Designing a minibinder against an NADH-quinone oxidoreductase

The target was an NADH-quinone oxidoreductase from an Omnitrophica bacterium, possibly a single domain of it. The site spanned several β-strands and neighbouring loops and helices.

Target sequence: MTKDELLKKTKERFGDRIRNIFEKSYKRIYIDIDPKDLTDFVKFIFNESEARFNTASCVDMLDSMEILYHFSFAKASLVVSLRASLDKKSLVIESLTSIMKGAEWIEREIHELFGVEFKNHPNMRKLLLPDDWPEGLYPLRRDYKEEDYEIRKAEKEEGKS

Starting binder, 91 residues: MDLEELKELVEELENNEEDFVEIADQVSDFISELLEEGGYDDLQLKLLVLRLKKVGQSIHYRFDEEKFEDLVEFFYEVIDSILERIDEAEQ

Predicted structure:
């Protein structure tokens, strides 16, 4: 499938649900979507268009929590990234594990580090942080401070003495 | 590899906006190697490095111009925090 064929099919399939398309190069495309449409876009790109899921990335921006889902089309040498911007008042998005089992670990990582809730994830448990890491404290959120961790740690140690 | 080489690379990043993404990747790799060679086993420092890599990934995947400038500022804030913590650990 060529880039032009993919773009044509994507525009025909989704229409005004595409918030923006940015063609960075002949080999790299970004598609901005509403989080509520994520699973439909992923079914099209992953299942119907047979892309490989590479990984996801997350960053806490000033006004939103942004998640990018990266896919590749080997024959076309094309990378397509779906970008979903979450309102910081509601950090909830559907888990992609029902479509792509390869999303399981990266969704656990993003949840643990940023505090995004992945609805219907089959096994949301800690992956990277120590077992005694305080609940509700997300170290890659932009407002995270080491002071928050130290306060929580000091309170826990006082409870043990 | 040492802290002076890192500072020089960060200065190169600051002076070269056209190649920012490539040099930012080099900065992230350099910091990871520096910490590994120096034996830094500090949880907060590891979290700062992880944050740097995630911000760098977002810059690498390029956003619109407005978001790009915010990410660049964020990237430098994380570098400054890493450097400050390295200095504290060496005292």
């Amino acid at each position: 499938m060529t880039k032009d064929e993919l773009l044509k099919k994507t525009k025909e399939r989704f229409g005004d649900r595409i918030r923006n398309i940015f063609e960075k190069s002949y080999k790299r495309i970004y598609i901005d979507i509403d989080p509520k449409d994520l699973t439909d876009f992923v079914k099209f790109i992953f299942n119907e268009s047979e892309a490989r899921f590479n990984t996801a990335s997350c960053v806490d921006m000033l006004d939103s929590m942004e998640i990018l889902y990266h896919f590749s089309f080997a024959k076309a040498s094309l990378v397509v990234s779906l970008r979903a911007s979450l309102d910081k008042k509601s950090l909830v998005i559907e888990s992609l594990t029902s479509i792509m089992k390869g999303a399981e670990w990266i969704e656990r990582e993003i949840h643990e580090l940023f505090g995004v809730e992945f609805k219907n994830h089959p096994n949301m448990r800690k992956l990277l942080l120590p077992d005694d890491w305080p609940e509700g404290l997300y170290p890659l959120r932009r407002d995270y401070k080491e002071e928050d961790y130290e306060i929580r740690k000091a309170e826990k140690e006082e409870g043990k003495s | 590899m040492d802290l002076e080489e890192l500072k020089e690379l960060v200065e190169e990043l600051e002076n070269n906006e056209e190649d920012f993404v490539e040099i930012a990747d080099q900065v992230s790799d350099f910091i990871s190697e520096l910490l590994e060679e120096g034996g830094y086993d500090d949880l907060q420092l590891k979290l700062l490095v992880l944050r740097l890599k995630k911000v760098g990934q977002s810059i690498h995947y390029r956003f619109d111009e407005e978001k790009f400038e915010d990410l660049v500022e964020f990237f430098y804030e994380v570098i400054d925090s890493i450097l400050e913590r390295i200095d504290e650990a060496e005292q």

The binder engaged this site through helix 3, helix 4 and the loop between them. All structures and outcomes were computed predictions of the interface, untested by experiment. Each variant was compared with its parent, the best design up to that point, and only variants that ranked higher were carried forward.

1. R51Q, Y61G and D70S together were predicted to be neutral. Q51 kept a hydrogen bond to the target backbone, while S70 lost the salt bridge to target R142. Glycine gave up the ring's packing against target R28, Y30 and H70. New contacts, from the G61 backbone to target R83 and from binder F63 to target N20, may have compensated.

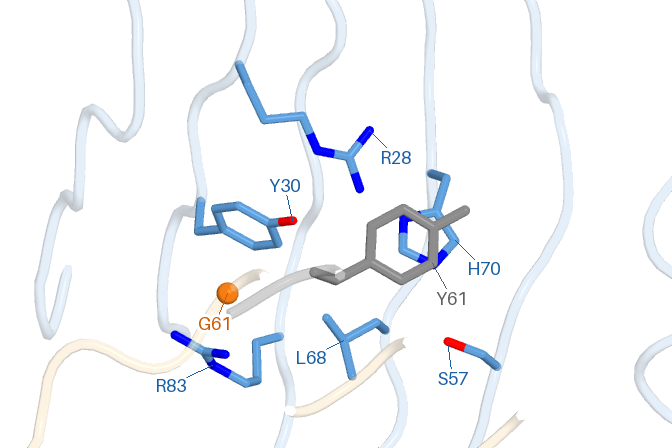
Y61G near target R28, Y30, H70 and R83, with the old side chain gray, the new residue orange and target residues blue. Each close-up shows one of several predicted models, with close polar atoms joined by dashes; the text goes by what most predictions agree on, which may be fewer bonds.

2. Q44P, in helix 3, decreased predicted affinity. Glutamine had hydrogen-bonded to target Y144 and rested against target E146. Proline cannot make that bond and tends to disturb helices, but its placement was too uncertain to confirm either explanation.

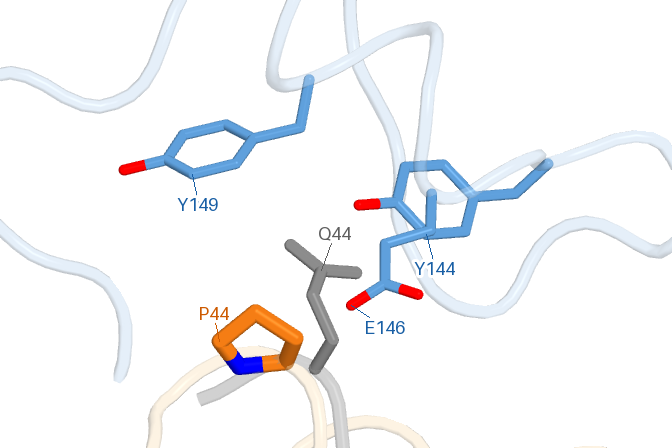
Q44P with target Y144, E146 and Y149.

3. E65Q left the ranking about the same. Neither side chain at this loop position made a consistent contact with the target, which probably explains why removing the charge mattered little.

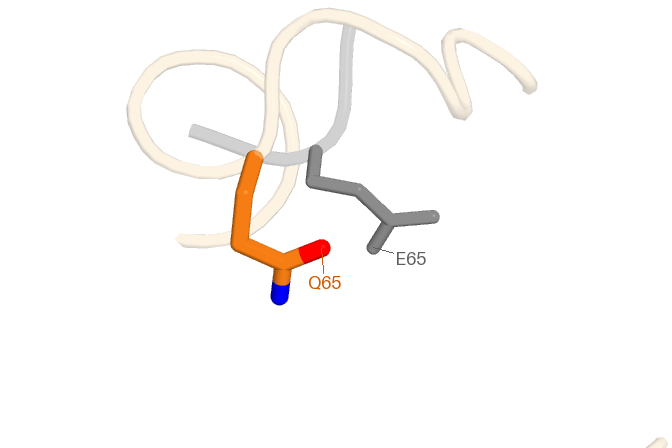
E65Q, with no target residue near enough to draw.

4. K54V was predicted to be neutral. Helix 3 lost a salt bridge to target E109, and valine only grazed target C58, F114 and L140. The ion pair apparently contributed little overall, perhaps because stripping water from charged groups offsets their attraction.

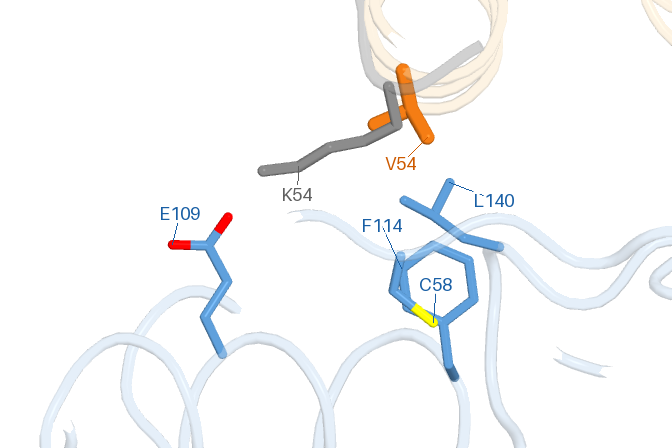
K54V with target C58, E109, F114 and L140.

5. With Q44L, predicted binding was weaker. Leucine lay against target Y149 and E150, and binder L48 reached target E146. However, the hydrogen bond to target Y144 disappeared, as did the salt bridge from binder R85 to target E146. Since leucine suits helices well, the lost polar contacts were the likelier cause.

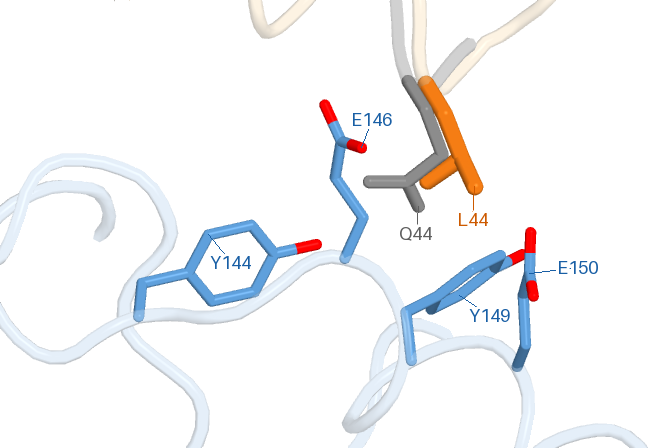
Q44L with target Y144, E146, Y149 and E150.

6. L50Y was predicted to be deleterious. Leucine had sat against a hydrophobic patch formed by target L113 and L140, whereas tyrosine merely brushed the latter. Binder F63 also lost contact with target R83. The rigid, polar-tipped ring probably fitted this patch poorly.

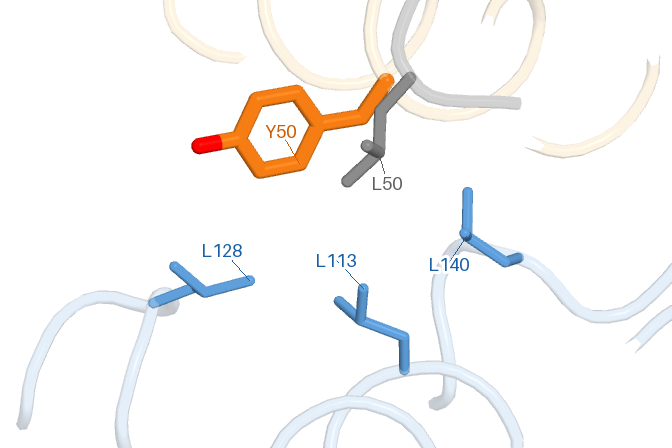
L50Y with target L113, L128 and L140.

7. Y61D increased predicted affinity. Where tyrosine had leaned on target R28, aspartate formed a salt bridge with it. The new residue also hydrogen-bonded to target Y30, touched target L68 and bonded through its backbone to target R83. A small acidic group evidently suited this arginine-bearing strand surface, and the variant became the parent.

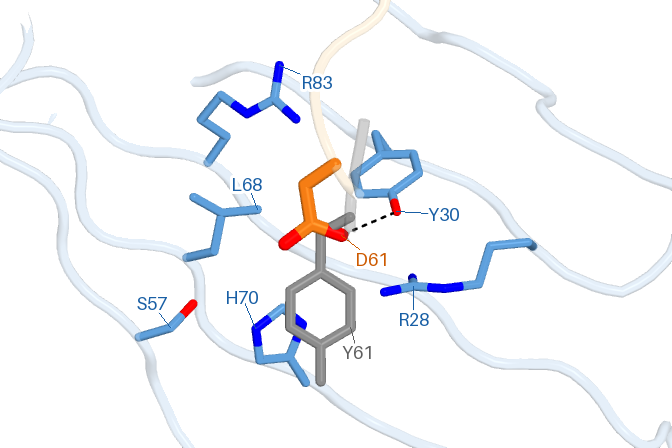
Y61D with target R28, Y30, L68 and R83.

8. The combination of R51K, K54V and F74Q ranked higher. In helix 4, Q74 preserved phenylalanine's contact with target R142 and added a hydrogen bond to the backbone of target D60. K51 retained arginine's contacts with target L140 and R141, while V54 again gave up the bridge to target E109. The new hydrogen bond was a plausible contributor, although no variant isolated it. All three substitutions were carried forward.

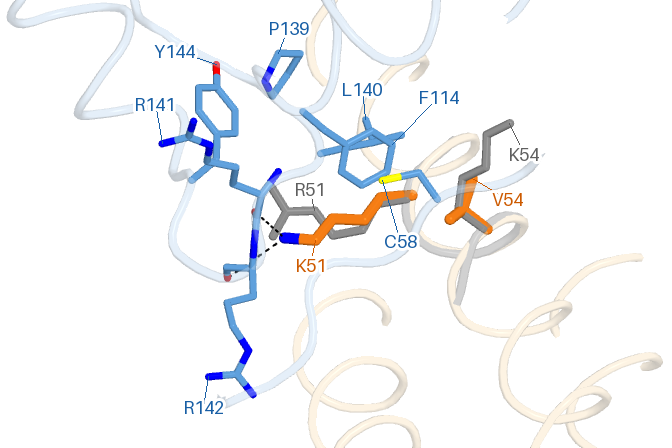
R51K and K54V with target C58, F114, L140 and R141.

9. L50S, R62W and L71F together weakened predicted binding. The small, polar serine no longer reached target L113. W62 lay against target E66 and R83, but the salt bridges from binder R62 and K67 to target E66 were gone. Added packing, including F71 against target V59, apparently could not make up for these losses.

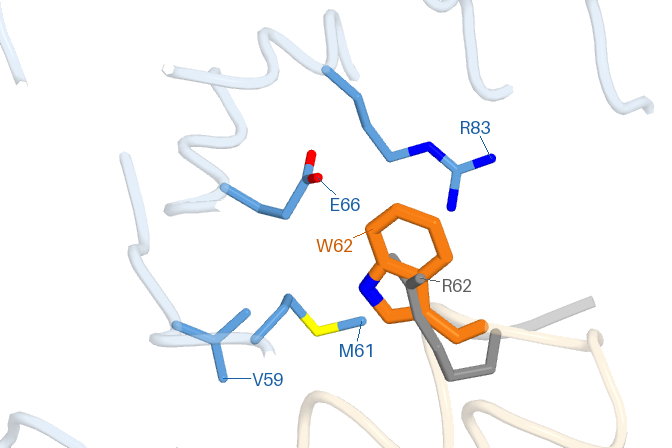
R62W with target V59, M61, E66 and R83.

10. The variant carrying R62K, K67M and D70E ranked lower. E70 reproduced the contacts of aspartate, and M67 still touched target M61. However, methionine could not form an ion pair with target E66, and K62, despite its charge, made no lasting contact. As in variant 9, losing the bridges to target E66 was a likely cost.

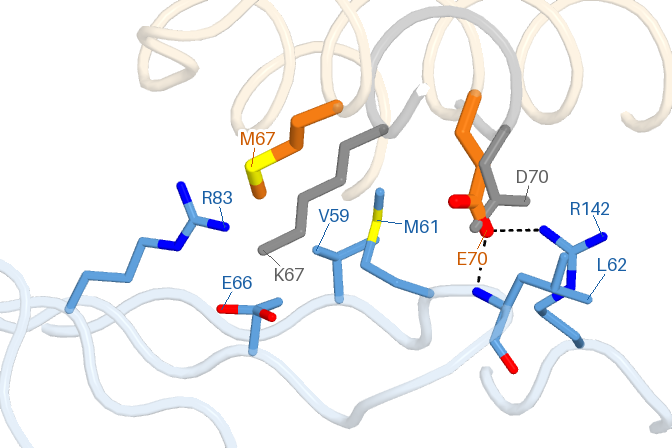
D70E and K67M with target M61, L62, E66 and R142.

11. With L50F, L71E and R85Q, predicted affinity decreased sharply. F50 still met target L113 and L140, and E71 still met target M61, although binder D70 no longer did. Q85 replaced the salt bridge to target E146 with a hydrogen bond. Placing a carboxylate against methionine may have been costly, but the contacts alone did not explain so large a drop.

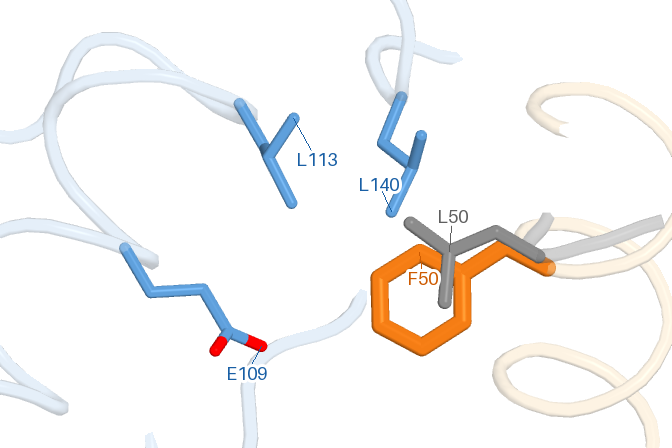
L50F with target E109, L113 and L140.

12. D64G was predicted to be beneficial. Aspartate had made no persistent contact, and glycine only skimmed target F22, so the main changes lay nearby. Binder E65 settled against target F22, though near the like-charged target D32, and binder R62 met target R83. Binder D61 lost its backbone bond to target R83, and binder K67 its bridge to target E66. Glycine's flexibility may have let the loop sit more favorably. This variant became the parent.

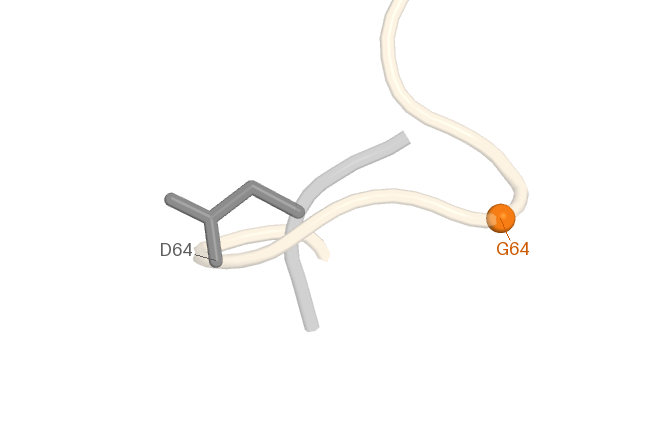
D64G, with the old binder superimposed on the new pose and no target residue near enough to draw.

13. E65Q, repeated in this parent, was predicted to be neutral. Glutamine stayed against target F22 and exchanged the salt bridge to target R83 for a hydrogen bond. It also removed the negative charge near target D32, so lost attraction and relieved repulsion may have cancelled.

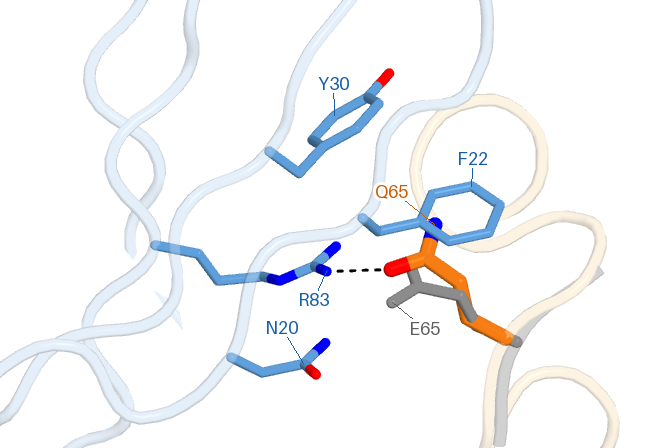
E65Q with target N20, F22, Y30 and R83.

14. Y40F, L43F and E65Q together ranked about level with the parent. Binder position 40 remained without a regular partner, and Q65 behaved as in variant 13. F43 kept leucine's contacts with target P130 and W133 and extended to target L129. Neither this nor a new salt bridge from binder E17 to target K24 brought a net gain.

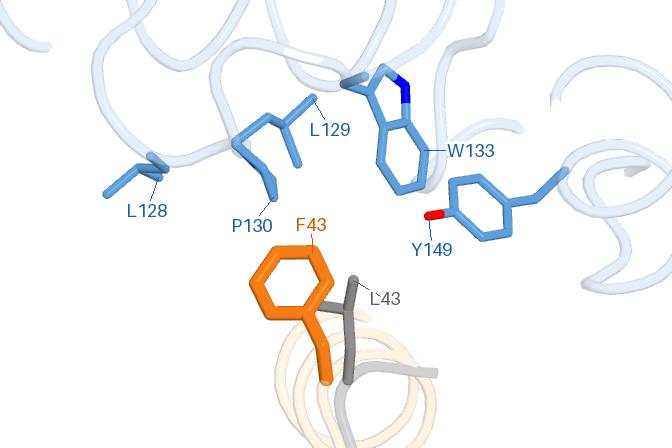
L43F with target L129, P130 and W133.

15. With L50M, F63E and R85K, predicted binding was stronger. In this parent L50 touched only target L140, whereas methionine also reached target L113, perhaps because its flexible chain adapted to the patch. E63, like phenylalanine, lightly brushed target F22 and K24, and K85 maintained the bridge to target E146. Binder K51 gained a hydrogen bond to the backbone of target R142, while binder L71 left target V59. The substitutions were kept as a group, their separate contributions unresolved.

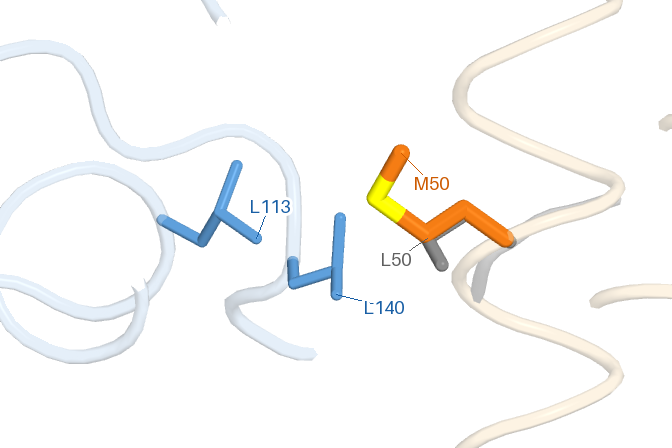
L50M with target L113 and L140.

Variant 15 was the best design overall and ranked far higher than the start. It carried L50M, R51K, K54V, Y61D, F63E, D64G, F74Q and R85K.

Final binder: MDLEELKELVEELENNEEDFVEIADQVSDFISELLEEGGYDDLQLKLLVMKLKVVGQSIHDREGEEKFEDLVEQFYEVIDSILEKIDEAEQ

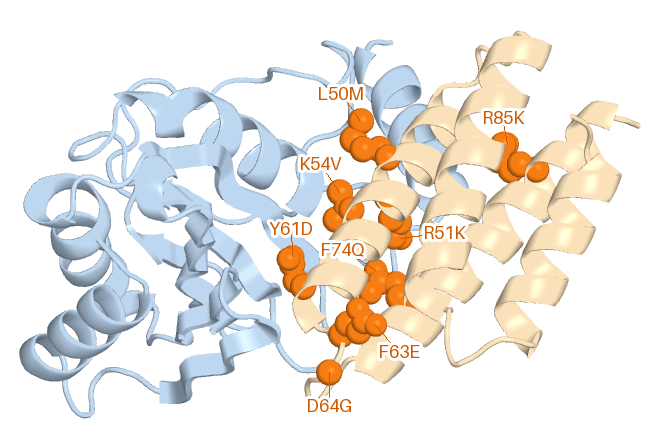
The final complex, with the target pale blue, the binder pale orange and side chains that differ from the start as orange spheres.

The predictions favored a hydrophobic face on helix 3, with binder L43 and L47 against target W133 and its neighbouring prolines, and a nonaromatic side chain at binder position 50 against target L113 and L140. Around this face they favored matched polar groups: binder Q44 for target Y144, binder D61 for target R28 and Y30, and glycine at binder loop position 64. Combined substitutions gave less direct support to binder R62 for target E66, binder Q74 for the backbone of target D60, and a positive charge at binder position 85 for target E146.

Binder positions 54 and 65 tolerated losing their charge. The predictions disfavored proline or leucine at binder position 44 and tyrosine at 50 and, more tentatively, serine at 50, an acid at 71 or leaving target E66 without a positive partner.